# Fitting a helical minibinder to POP5

The chemical problem on POP5, a ribonuclease P/MRP protein subunit from Caridea, was to cover exposed leucines and aromatic rings while accommodating the charged and polar side chains among them. The site ran along a helical stretch and the neighbouring strands, and the binder was a 64-residue pair of helices. All structures and binding effects here were computed, and would need experiments to confirm them.

Target: MVRFKKRYIVLEVELPPKCKKEDRLLYFSLKNKIRQLHGEYGEAAVEKGLRVKYVNEQTNIAIISVARYAFKLVASTLPFVTKISLKTLYVGASFKHSLLFIKKHHEKTLRALRVSESSVDTQKT

Starting binder: GDEDDDIEEKEIAVLLKLGQVLFAFRKLKKAAEENGGKPDEEEIKKLMKEEEKLLKELEKLINA

Predicted complex (target, then binder):
Amino acid sequence: MVRFKKRYIVLEVELPPKCKKEDRLLYFSLKNKIRQLHGEYGEAAVEKGLRVKYVNEQTNIAIISVARYAFKLVASTLPFVTKISLKTLYVGASFKHSLLFIKKHHEKTLRALRVSESSVDTQKT
Amino acid sequence: GDEDDDIEEKEIAVLLKLGQVLFAFRKLKKAAEENGGKPDEEEIKKLMKEEEKLLKELEKLINA
């Protein structure tokens, strides 16, 4: 029996320097803001479903999962988190779709890095 | 347990390696900018080959 349906949110995250517990920082920054904006009822709504699935400080990409019934609550909170900068890149119903998005995102980023290095003239000094 | 859990672990592992490639590209770009030069072309070619390998591996896992 599936306990509840999930949504997966791919985030661009800007973590503070020397962060060692980035998954905990992301989780509690979000949970604390949920409590601030939506009270104890909001905090309880995300208690069982909110998970940090992946965080990579080298690429500034994270994936969180949330119960479908709490998705709007969590999504509405994301822009107000201030201790770390969060930007929603993608929302999907499956982990595999989130991975497909991240694959395409990395391909785009890598191409931009390579084009930028070959096409930019930096001889202004 | 589940076969899906094994696949997810493999997918995450490939994603972490792909992130390392992206980070290495950024380091090469930063080093070249600090020196006013071009990035090491041989290292760029090496990273591009690794990128292609990892992207193909990830696609196989996603479609499996």
């Amino acid at each position: 029996m599936v306990r509840f349906k999930k949504r997966y949110i791919v985030l661009e995250v800007e973590l503070p320097p020397k962060c060692k517990k980035e998954d905990r920082l992301l989780y509690f920054s979000l949970k604390n803001k949920i409590r601030q904006l939506h009270g104890e009822y909001g905090e309880a709504a995300v208690e069982k479903g909110l998970r940090v699935k992946y965080v990579n400080e080298q690429t500034n990409i994270a994936i969180i999962s949330v119960a479908r019934y709490a998705f709007k609550l969590v999504a509405s909170t994301l822009p107000f988190v201030t201790k770390i900068s969060l930007k929603t890149l993608y929302v999907g119903a499956s982990f595999k779709h989130s991975l497909l998005f991240i694959k395409k995102h990395h391909e785009k980023t890598l191409r931009a890095l390579r084009v930028s290095e070959s096409s930019v003239d930096t001889q202004k000094t | 347990g589940d076969e899906d859990d094994d696949i997810e672990e493999k997918e995450i592992a490939v994603l972490l390696k792909l992130g390392q490639v992206l980070f290495a590209f950024r380091k090469l770009k930063k080093a070249a900018e600090e020196n006013g030069g071009k990035p090491d072309e041989e290292e760029i070619k090496k990273l591009m080959k690794e990128e292609e390998k990892l992207l193909k591996e990830l696609e196989k896992l996603i479609n499996a």

Each variant changed the binder and was compared with the working design, the best up to that point.

## Q20->D and L22->I

On the binder's first helix, Q20 grazed the target's Q58, while L22 lay against its H106, T109 and L110. Together, the changes were predicted to boost binding greatly, and both entered the working design. D20 still only grazed Q58, and I22 met the target's T59, H106 and L110. Isoleucine's branching may have fitted better, but neither change was tested alone.

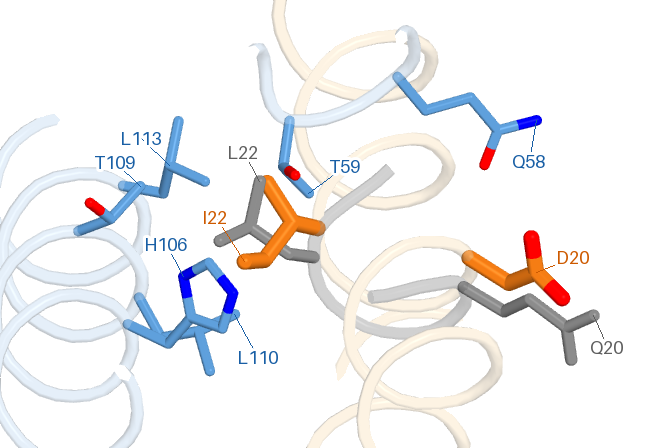
Q20->D and L22->I near target Q58, T59, H106 and L110, with old side chains gray, new ones orange and target residues blue. Throughout, dashed lines are the polar contacts of just the one model drawn; the description keeps to bonds found in a majority of the models.

## L55->F

L55, on the second helix, rested against the target's E107. Phenylalanine was expected to enhance affinity and was carried forward. Its ring reached the target's K103, H106, E107 and L110, probably covering more of that helix's nonpolar surface.

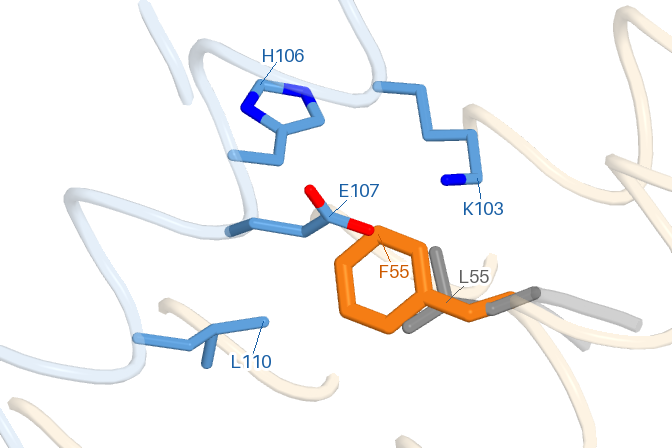
L55->F with target K103, H106, E107 and L110.

## F25->W

The first helix's F25 touched the target's L110, L113 and R114. Tryptophan was predicted to leave binding about the same and was not adopted. It kept L110 and R114 but lost L113, so the larger ring apparently found nothing more to cover.

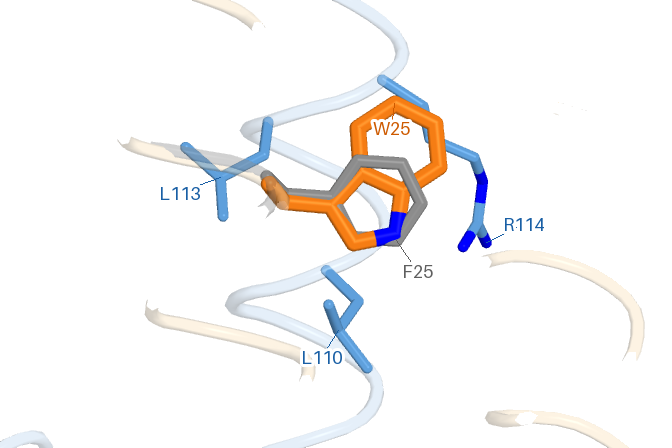
F25->W with target L110, L113 and R114.

## I22->V and F55->Y

Binder residues I22 and F55 shared the target's H106 and L110, with F55 also reaching K103 and E107. This variant was expected to be a much weaker binder and was dropped. V22 touched T59, H106 and L110, whereas Y55 retained only K103 and E107. Valine's smaller volume or the cost of burying tyrosine's hydroxyl could have been responsible.

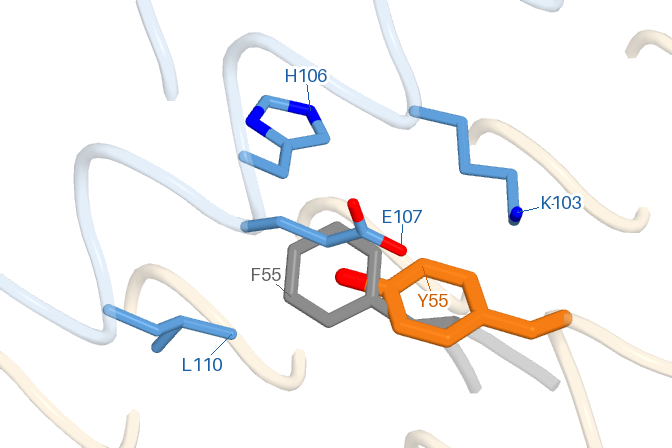
F55->Y with target K103, H106, E107 and L110.

## E51->S

E51, on the second helix, leaned on the target's L110 and formed a salt bridge with its R114. Serine was predicted to boost binding and joined the working design. S51 hardly reached L110 and gave up the bridge, but the binder's K29 and P39 gained contact with the target's E117, K29 through a salt bridge. A smaller, uncharged residue may have let the binder settle differently.

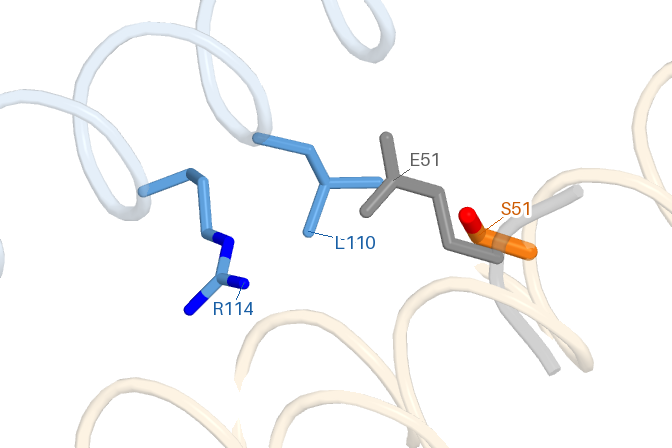
E51->S with target L110 and R114.

## L16->N and G19->A

In the first helix, L16 lay on the target's Y54, and G19 skimmed its N56, Q58 and T59. Affinity was expected to stay much the same, so neither change was kept. N16 hydrogen-bonded to Y54 and N56, perhaps offsetting the lost packing, while A19 stayed in marginal contact.

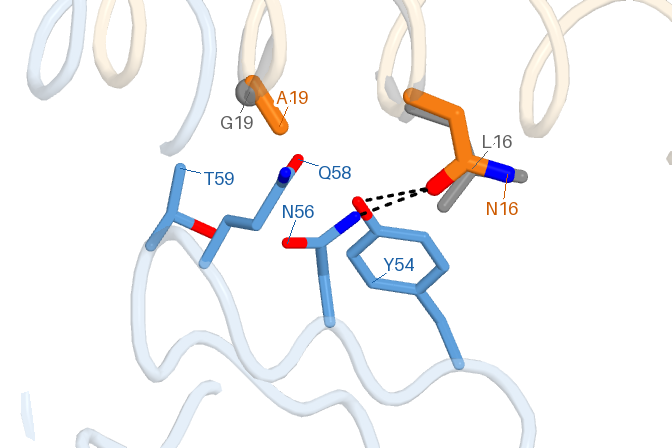
L16->N and G19->A with target Y54, N56, Q58 and T59.

## L16->N and F23->N

Here the first helix exchanged L16, against the target's Y54, and F23, against its Q58. Predicted binding hardly moved, and the working design stood. N16 again hydrogen-bonded to Y54 and N56, and N23 both touched and hydrogen-bonded to Q58. This polar edge seemed to accept amides as readily as hydrophobic groups.

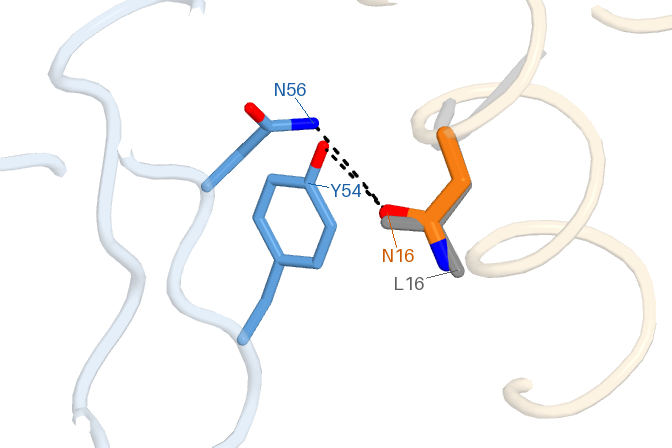
L16->N with target Y54 and N56.

## M48->A and S51->E

On the second helix, M48 contacted the target's L110, which S51 only brushed. The pair was expected to reduce affinity and was set aside. A48 lost L110, while E51 regained its bridge to the target's R114, and the binder's K29 and P39 left the target's E117. This fitted the earlier preference for serine, though removing methionine's packing may also have mattered.

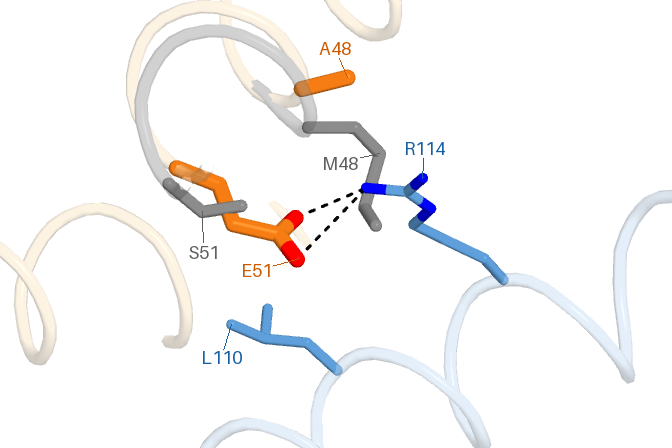
M48->A and S51->E with target L110 and R114.

## E11->W

E11, early in the first helix, touched the target's L99. Tryptophan was predicted to diminish binding and was not retained. It contacted both L99 and K96 of the target, so lost contacts did not explain the result. Glutamate's charge may have suited this lysine-bearing region better.

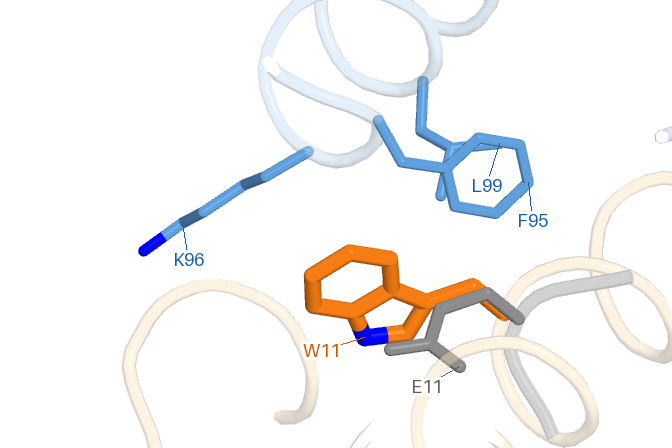
E11->W with target F95, K96 and L99.

## G19->F

The binder's G19 passed lightly over the target's N56, Q58 and T59. Phenylalanine was expected to reduce affinity sharply and was discarded. No reliable binding arrangement emerged, suggesting that a gap which had admitted alanine could not hold a ring.

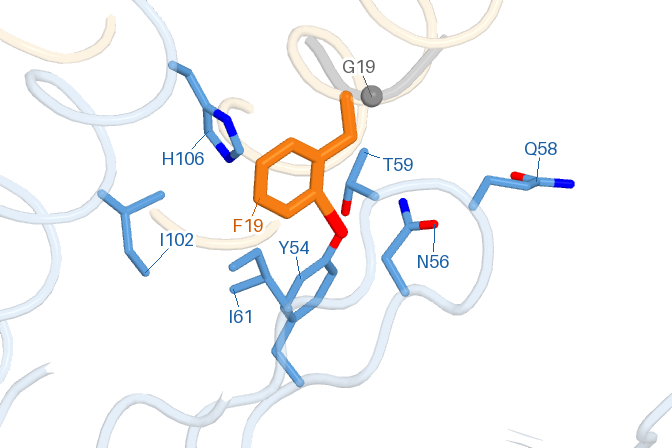
G19->F with target Y54, N56, Q58 and T59.

## K29->R and K38->P

The first helix's K29 touched the target's L113, hydrogen-bonded to S116 and formed a salt bridge with E117, which the binder's loop residue K38 grazed. The variant was expected to be a comparable binder and was not taken up. R29 kept only L113, and P38 had no lasting contact. Lysine's polar links therefore looked dispensable.

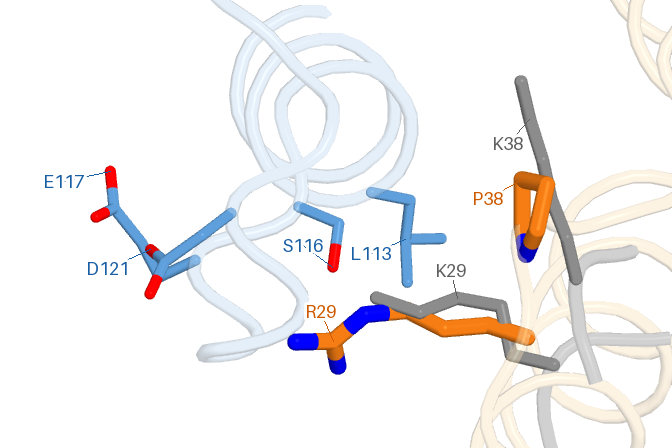
K29->R and K38->P with target L113, S116 and E117.

## G19->L and E41->A

The binder's G19 lay near the target's N56, Q58 and T59, while E41, on the second helix, formed a salt bridge with its R114. These changes were predicted to diminish binding severely and were dropped. The complex could not be modelled with confidence. Crowding at position 19 was plausible, as with phenylalanine, but the lost charge pair could have contributed.

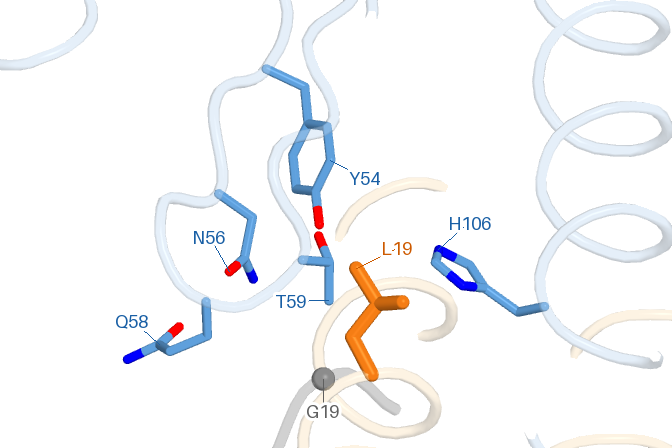
G19->L with target Y54, N56, Q58 and T59.

## L16->N

The binder's L16, resting on the target's Y54, was now changed alone. Expected affinity was essentially unchanged, and leucine stayed. The hydrogen bonds to the target's Y54 and N56 reappeared, supporting an even trade. It followed that A19 and N23 had probably been near neutral too.

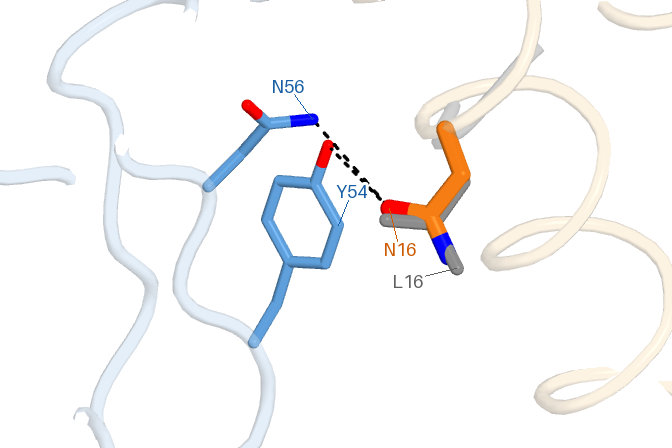
L16->N with target Y54 and N56.

## K38->E and F55->I

The binder's K38 brushed the target's E117, and F55 covered its K103, H106, E107 and L110. Binding was predicted to remain similar, and neither change was adopted. E38 put like charge near E117, and I55 held only K103 and E107. The contacts did not explain this tolerance. Y55 had lost the same partners, so that loss alone probably did not account for the tyrosine variant's decline.

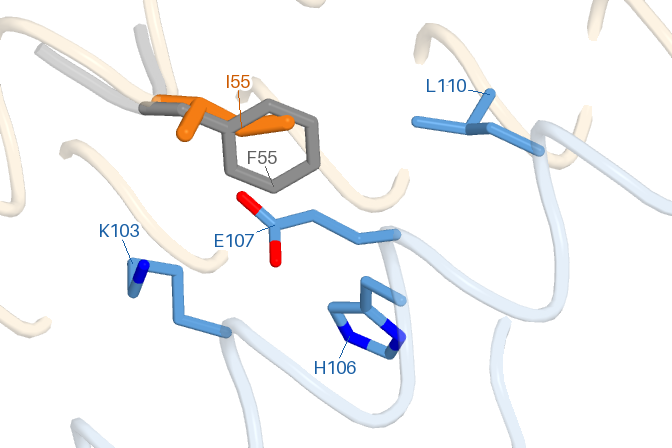
F55->I with target K103, H106, E107 and L110.

## D20->T and K29->W

On the first helix, D20 just reached the target's Q58, while K29 engaged its L113, S116 and E117. The variant was expected to be a weaker binder and was set aside. T20 remained peripheral, and W29 lay against S116 and E117 without polar bonds or the L113 contact. Since the arginine variant had tolerated losing those bonds, tryptophan's bulk, the lost L113 contact or aspartate's removal seemed likelier causes.

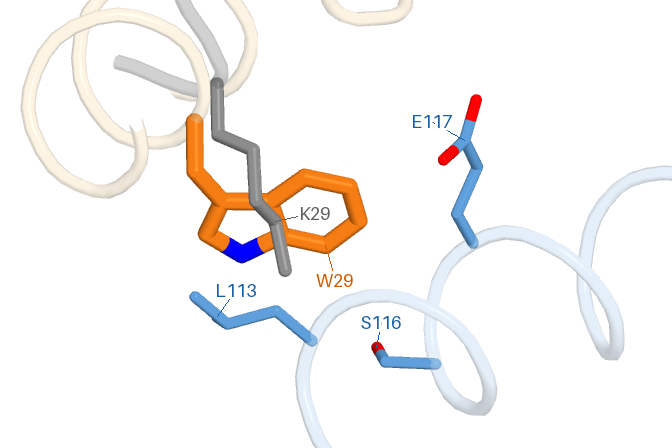
K29->W with target L113, S116 and E117.

## G36->R and L61->M

G36, in the binder's loop, had no consistent target contact, and L61, on the second helix, grazed the target's K96. The pair was predicted to diminish binding greatly and was not kept. No dependable complex was obtained, leaving the cause unclear. The loop may have needed glycine's flexibility, but the changes were never separated.

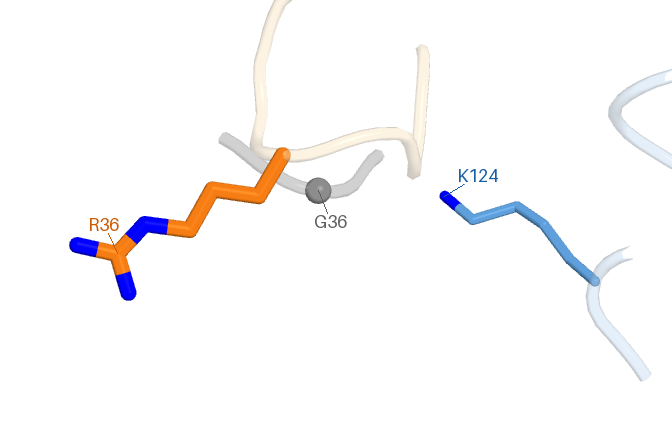
G36->R near target K124, with the variant laid onto the earlier design's pose.

## The resulting design and the site's preferences

The best design carried Q20->D, L22->I, E51->S and L55->F. It had a confidently modelled interface and was expected to be a much stronger binder than the start.

Final binder: GDEDDDIEEKEIAVLLKLGDVIFAFRKLKKAAEENGGKPDEEEIKKLMKESEKLFKELEKLINA

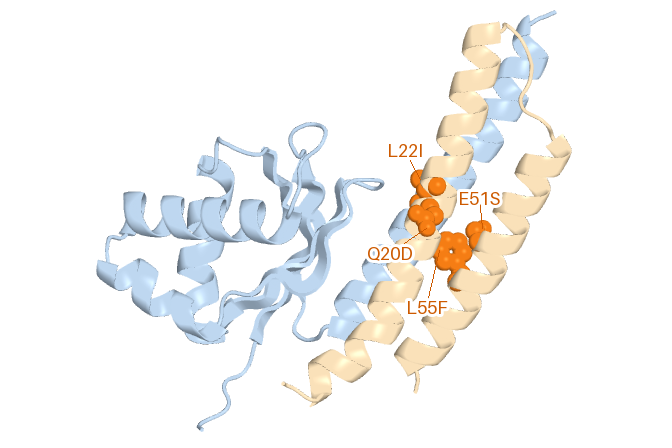
The final complex, with the target pale blue, the binder pale orange and side chains differing from the start as orange spheres.

The predictions favored a hydrophobic strip along the target's helical face. Binder I12, L15 and I62 together covered the target's Y54, F95, L99, L100 and I102, though they were never varied. Binder I22, M48 and F55 converged on the target's L110, with I22 and F55 also meeting H106. Phenylalanine outperformed leucine at binder position 55, and isoleucine appeared tolerable. Position 25 took either phenylalanine or tryptophan.

Elsewhere on the binder, the predictions favored glycine or alanine at 19, serine over glutamate at 51, and glutamate over tryptophan at 11. Positions 16 and 23 accepted hydrophobic or amide side chains, and 29 accepted lysine or arginine. Around the rim, binder D5 and E8 paired with the target's K53, D5 also with R51, and binder E41 with R114.

The clearest thing to avoid was bulk at binder position 19. The combinations V22 with Y55, T20 with W29, and R36 with M61 were also disfavored, and extra contacts or salt bridges did not by themselves ensure better predicted binding.